User: A tryptophan sits on one helix of this binding site, in the company of several phenylalanines and a tyrosine or two. The target is a probable RNA 2'-phosphotransferase from an unclassified Ruminococcus, possibly just one domain of it, and the binder is a 79-residue minibinder.

Target: MKPCYYSFCCRLPGGGRFNDFIKCILAYLKHPRAFPPSAFHTSLHHFFLGGGHGIIIPRDGVEIPDKLYHVTFEKNLDNFLKEGISSACGVVFLTDSFQTLEDYLEWKQIHRKNWDKIFLLTINTKLCRKQGIGICKISRDREFIAQSVPPEAIVACEIFQERLASNRHGN

Starting binder: MTKEEALEKGFEKLLEIIEDSGIKLTKEEEKKLKEFLNKAMATFGGDELLEKYDFSPAQVAFMFMIYAAMYLEKEAKKQ

Predicted starting complex, target first:
């Protein structure tokens, strides 16, 4: 691995691979001759491509909840339960917050009366870790991502509206 | 959701993630970053995915980062 003098420019308080990646991009955009992409190659490859595997790198010091949730339509359900959860972009959204799930469905313009056709999948994150699947917290809003969810980690499946009604009743 | 709206919401989410990580962007840096990320998205077929699938803003934010890494690796190979 080449020594990269840019790594000194990318060392930040509370640093992690995400911060280093962002700072490398910004340095390149500001001064492309001084910070050419070839100087970042090993860092970019290790950060997102992981030797070509596309592994999501967890942020340091962030604790992942034991359970996370994913919502899906009926058409995807059998495939997800059989093969696991994946996405064409290689990023699966997970959360432990029902409010975040409601916000997501509203953002997708799915009318509330159709929430009884939305399925809630419960994910055991320890089983994901057992299979080498990284989970990363990506915002203040209890949002998490993974590259995939193995089918063994899907430990429950229920109609979202029914589970949502049960939780609200306990208020 | 239109492709353009997905790109805008995804970029807004990415800015939140960057700020949460402790990085402060100037307006010029934000503009240059947005232009670059849209270019990377278009270069590697992300626009077509956004037309075909509904991705959350968080998913689009990380698509930006994946395609940015791919773009820079491609540029590094030209040297």

How does the binder sit on the target?

Advisor: Every structure and every shift in binding here is computed, and none is measured. The binder's first two helices lie against the target helix running through Phe18, Ile22 and Leu29. Its fourth helix stretches from the target's Phe93 to Pro37, and the loop just before it approaches Tyr104 and that tryptophan, Trp107.

User: What verdict would you give I18V?

Advisor: Unfavourable; predicted binding falls below the starting design's. Ile18, in the binder's first helix, packs against the target's Phe18 and Ile22. With valine, the complex has no reliable pose. The missing methyl group probably helps fill this hydrophobic patch.

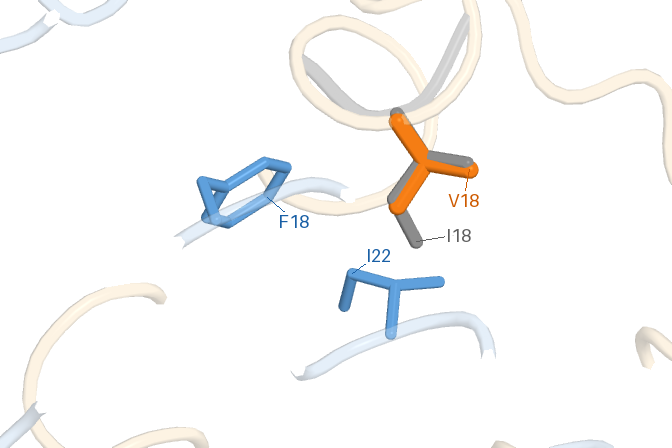
I18V is laid onto the earlier design's pose, with the old side chain gray, the new one orange, and the target's Phe18 and Ile22 blue. Here and below, any dashes link polar atoms that lie close in one sampled model; the text follows the consensus of the predictions, so the two can differ.

User: Should F36R be avoided?

Advisor: Yes, predicted binding drops sharply. Phe36, in the binder's second helix, rests on the target's Ile25 and Leu29, and the arginine variant cannot be placed with confidence. A charged group is likely a poor match for those nonpolar side chains.

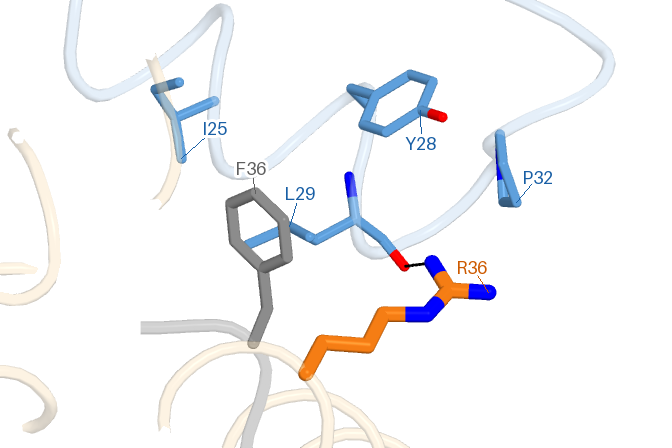
F36R is shown with the target's Ile25, Tyr28 and Leu29.

User: Where does the Q59E variant land relative to the best design so far?

Advisor: On par in the predictions, so the starting design stays. Gln59, in the binder's fourth helix, hydrogen-bonds to the backbone of the target's Val91 and packs on Phe93. Glutamate instead touches Cys89, hydrogen-bonds to Tyr104 and forms a salt bridge with Lys108. The gains and losses appear to cancel.

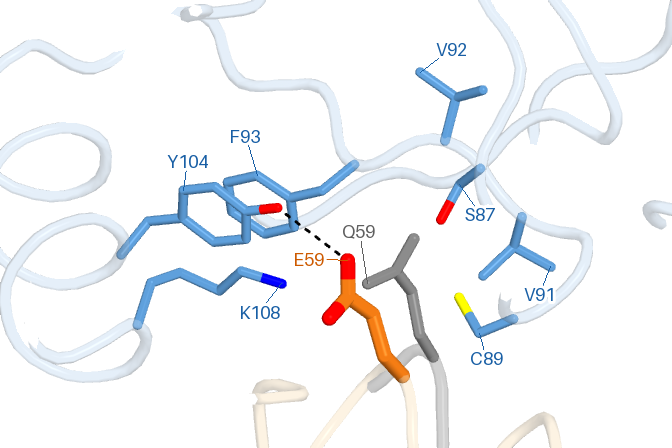
Q59E is shown with the target's Cys89, Val91, Phe93, Tyr104 and Lys108.

User: Is binding lower or higher after L33H?

Advisor: Much lower, as modelled. Leu33, in the binder's second helix, only grazes the target's Ile25 and Leu29, yet histidine leaves the pose uncertain. So light a contact hardly explains the loss. Leucine may also support the binder's own core, where a polar ring would fit badly.

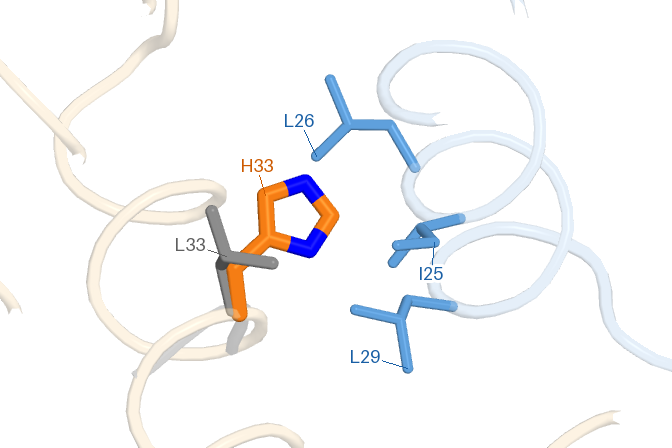
L33H is laid onto the earlier design's pose beside the target's Ile25, Leu26 and Leu29.

User: Would K13R be expected to raise or lower binding?

Advisor: Lower it, most likely. Lys13, in the binder's first helix, forms salt bridges with Asp141 and Glu143 in a target loop. Arginine keeps the charge but yields no trustworthy pose. Its broader, flatter tip may fit less well between those acids.

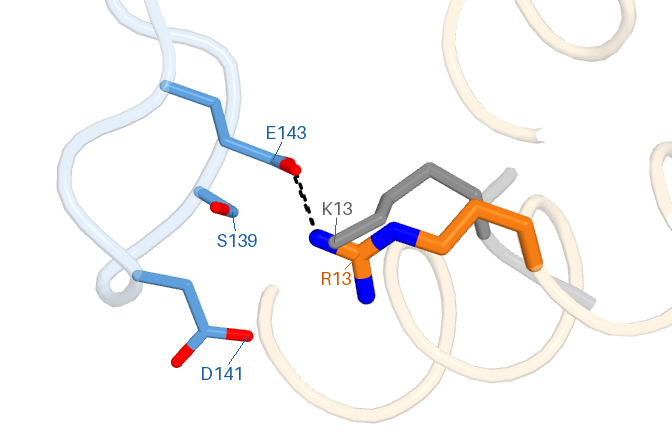
K13R is shown with the target's Ser139, Asp141 and Glu143.

User: What is the verdict on E73V?

Advisor: Unfavourable; modelled binding goes down. Glu73, in the binder's fourth helix, just brushes the target's His41 and His45, and the valine variant's placement is doubtful. The contacts offer little explanation, though valine is generally less suited to helices than glutamate.

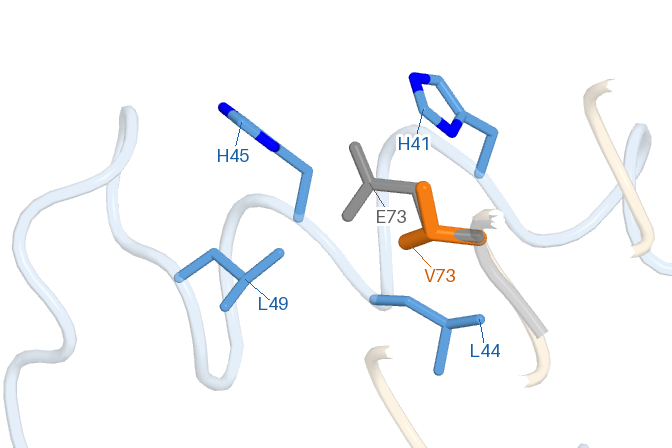
E73V is overlaid on the earlier design's pose near the target's His41, Leu44 and His45.

User: Is L14F one to avoid?

Advisor: Not necessarily; it is predicted to be neutral, and it is not kept. Leu14, in the binder's first helix, scarcely reaches the target's Phe18, while phenylalanine packs on Ile22. The binder's Gln79 also gains a hydrogen bond to the target's Phe35 backbone. However, its Met65 loses Ile22 and its Lys13 loses Asp141, so the ring seems to trade contacts away as it adds them.

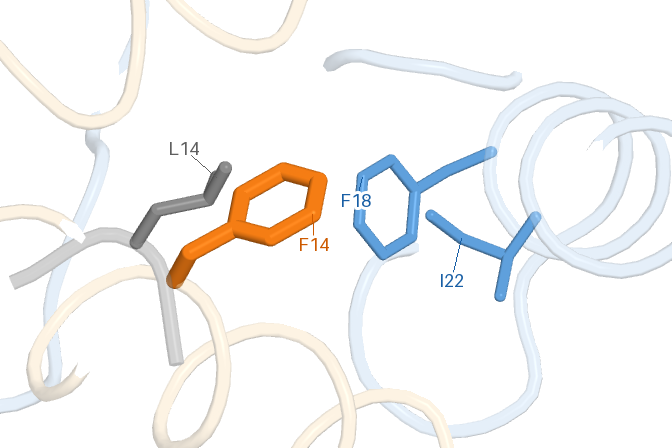
L14F is shown with the target's Phe18 and Ile22.

User: Where does S56A land?

Advisor: Far above the starting design in predicted binding, and it becomes the best design so far. Ser56, in the loop before the binder's fourth helix, packs on the target's Tyr104. Alanine keeps that contact and adds Phe93. Nearby, the binder's Phe55 gains the target's Ala88, and its Gln59 gains Cys89. Shedding the hydroxyl plausibly lets the loop settle against the aromatic rings.

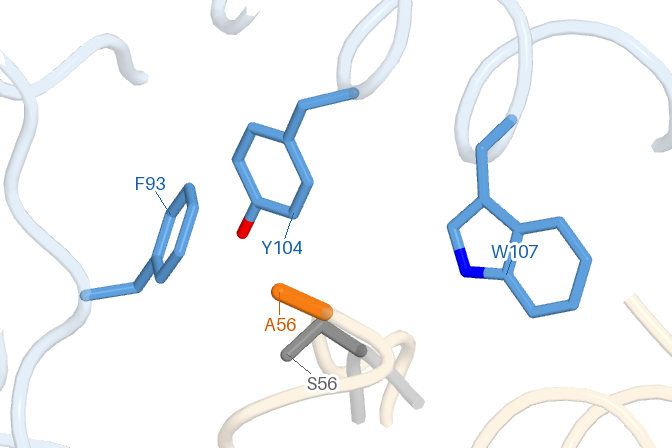
S56A is shown with the target's Phe93, Tyr104 and Trp107.

User: With Ala56 in place, is binding lower or higher after Q59E?

Advisor: Lower in this prediction, so Gln59 stays. Here glutamine hydrogen-bonds to the target's Ser87 and Val91 backbone, and packs on Cys89 and Phe93. Glutamate keeps Cys89 and again turns to Tyr104 and Lys108. Meanwhile the binder's Phe55 loses Ala88, Ala56 loses Phe93 and Met65 loses Phe8. The same change that was neutral earlier probably has more to disrupt now.

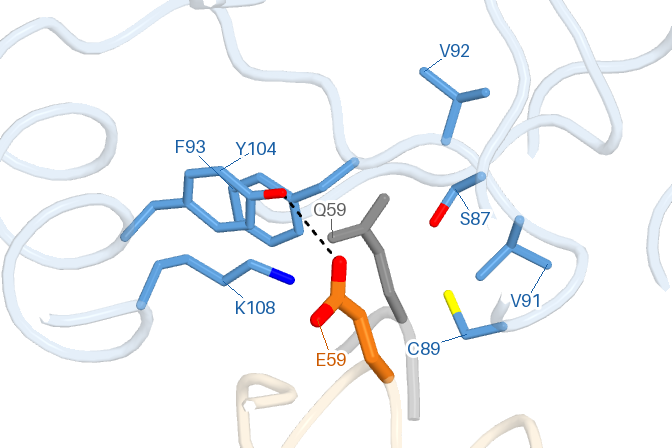
Q59E is shown with the target's Ser87, Cys89, Val91, Phe93, Tyr104 and Lys108.

User: Would you expect F36Y to raise or lower binding?

Advisor: Lower it, most likely. The binder's Phe36 now contacts the target's Ile25, Tyr28 and Leu29, and tyrosine lets go of Tyr28. The end of the binder's fourth helix gains contact with Pro37, but its Leu72 loses the target's Ile25 and Phe35, and Met65 loses Phe8. Taken with arginine, this suggests that position 36 prefers a wholly nonpolar side chain.

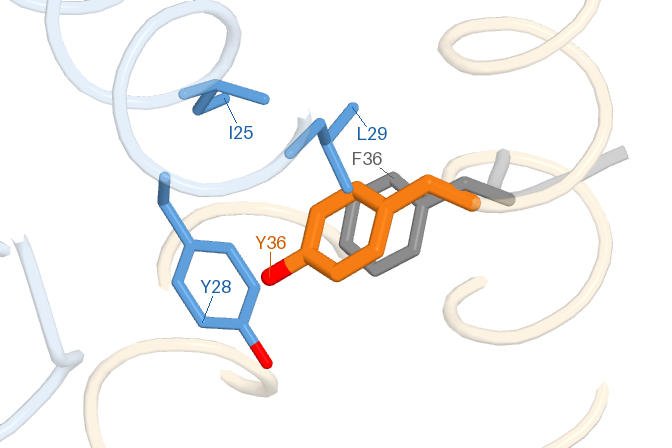
F36Y is shown with the target's Ile25, Tyr28 and Leu29.

User: How would you judge Y71K?

Advisor: Very unfavourable; computed binding falls steeply. Tyr71, in the binder's fourth helix, only skims the target's Tyr28, and lysine makes no lasting contact. The binder's Ala76 gains Pro37, but its Lys9, Phe55 and Ala58 lose the target's Trp107, Ala88 and Phe93, respectively. Such distant losses suggest the ring helps hold the binder in shape.

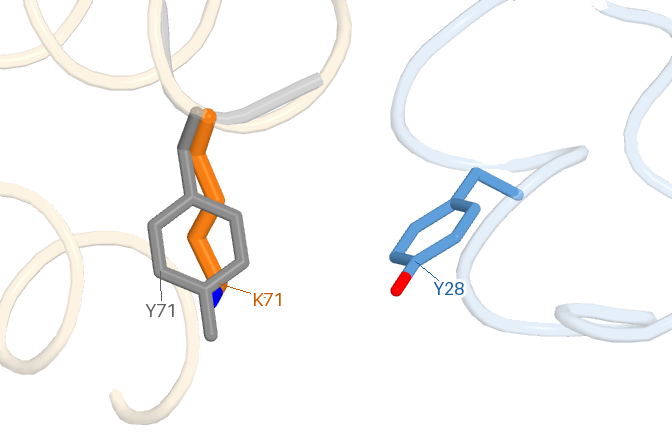
Y71K is shown with the target's Tyr28.

User: Should F62Y be avoided?

Advisor: No, it boosts predicted binding and joins S56A in the best design so far. Phe62, in the binder's fourth helix, packs on the target's Phe8, Val91 and Ile145. Tyrosine retains Val91 and Ile145, with no hydrogen bond evident for its hydroxyl. The contacts leave this gain unexplained.

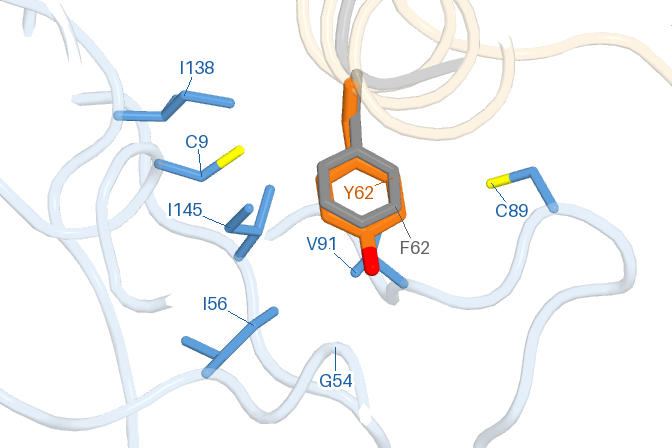
F62Y is shown with target residues including Cys89, Val91, Ile138 and Ile145.

User: Where does M70L land against that design?

Advisor: On par, as computed, so it is not carried forward. Neither methionine nor leucine at this position in the binder's fourth helix touches the target consistently. The binder's Ile66 picks up the target's Leu49, apparently to little effect.

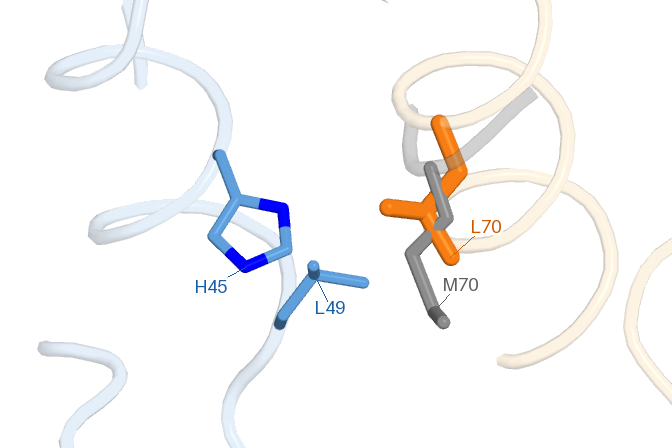
M70L is shown with the target's His45 and Leu49.

User: Is binding lower or higher after A6Y?

Advisor: Neither; the prediction is essentially the same, and Ala6 stays. That alanine, in the binder's first helix, has no stable target contact. Tyrosine reaches the target's Trp107, and the binder's Tyr62 picks up Phe8. Packing at the rim of the interface may bury too little surface to matter.

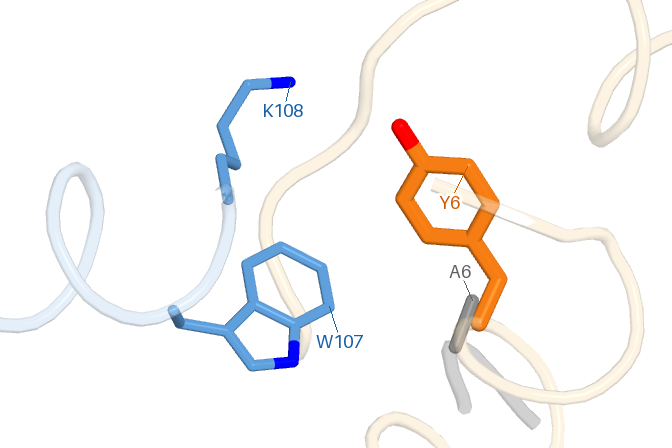
A6Y is shown with the target's Trp107 and Lys108.

User: Would I66K be expected to raise or lower binding?

Advisor: Raise it, most likely, and it is added to the best design so far. Ile66, in the binder's fourth helix, makes no persistent target contact. Lysine hydrogen-bonds to the backbone of the target's Cys89, while the binder's Glu73 gains Phe40 and its Gln79 gains Pro37. Lysine's length presumably carries its amino group to a carbonyl that isoleucine cannot bond with.

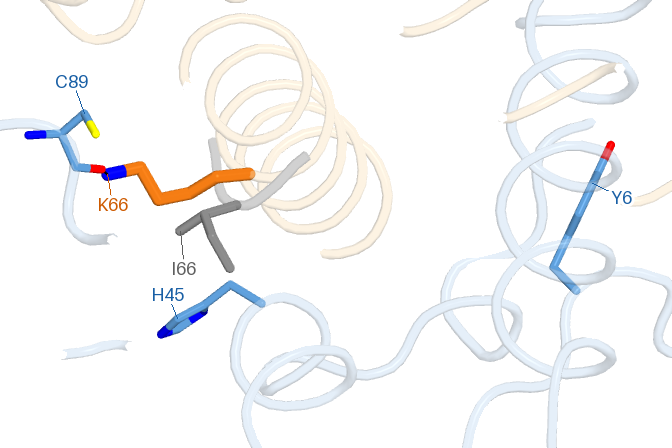
I66K is shown with the target's Tyr6, His45 and Cys89.

User: What verdict would you give Y71F?

Advisor: Neutral; predicted binding is flat, so the binder keeps Tyr71. Phenylalanine skims the target's Tyr28 just as tyrosine does, although the binder's Glu73 loses Phe40. Set beside the lysine variant, this implies that the ring matters and the hydroxyl is dispensable.

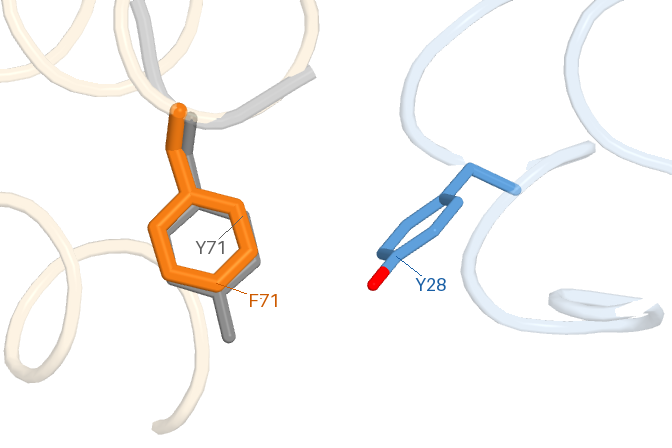
Y71F is shown with the target's Tyr28.

User: Which design is best overall?

Advisor: The one combining S56A, F62Y and I66K. It is predicted to bind far better than the starting design, and its interface is modelled with confidence.

Final binder: MTKEEALEKGFEKLLEIIEDSGIKLTKEEEKKLKEFLNKAMATFGGDELLEKYDFAPAQVAYMFMKYAAMYLEKEAKKQ

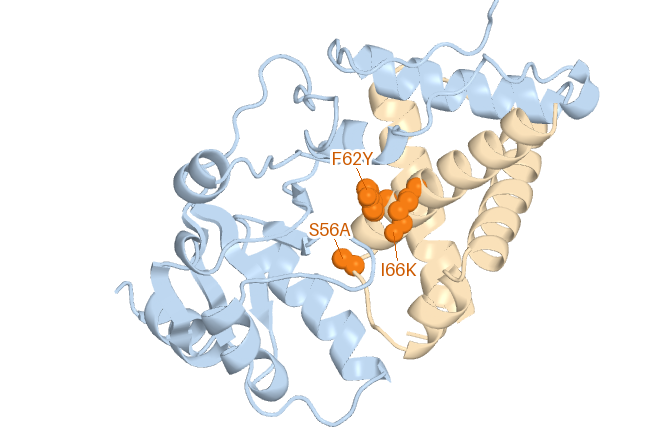
The whole final complex shows the target in pale blue, the binder in pale orange, and the side chains changed by S56A, F62Y and I66K as orange spheres.

User: What does this target want from a binder?

Advisor: The predictions favor nonpolar cover for the target helix from Phe18 to Leu29. The binder supplies it with Ile18 and Phe36, alongside Ile17, Met65 and Leu72, which no variant changes. They also favor Lys13 opposite the target's Asp141 and Glu143.

Around the target's Cys89, Val91 and Phe93, they favor a small, nonpolar alanine at binder position 56, tyrosine at 62, and side chains that hydrogen-bond to the target's backbone: glutamine at 59 and lysine at 66. Leu33, Glu73 and an aromatic ring at 71 are worth keeping even though they make little direct contact.

The changes to avoid, on these predictions, are valine at 18 or 73, polar groups at 33 or 36, arginine at 13, lysine at 71, and glutamate at 59 once Ala56 is present. Larger rings at 6 and 14 make new contacts but bring no predicted gain.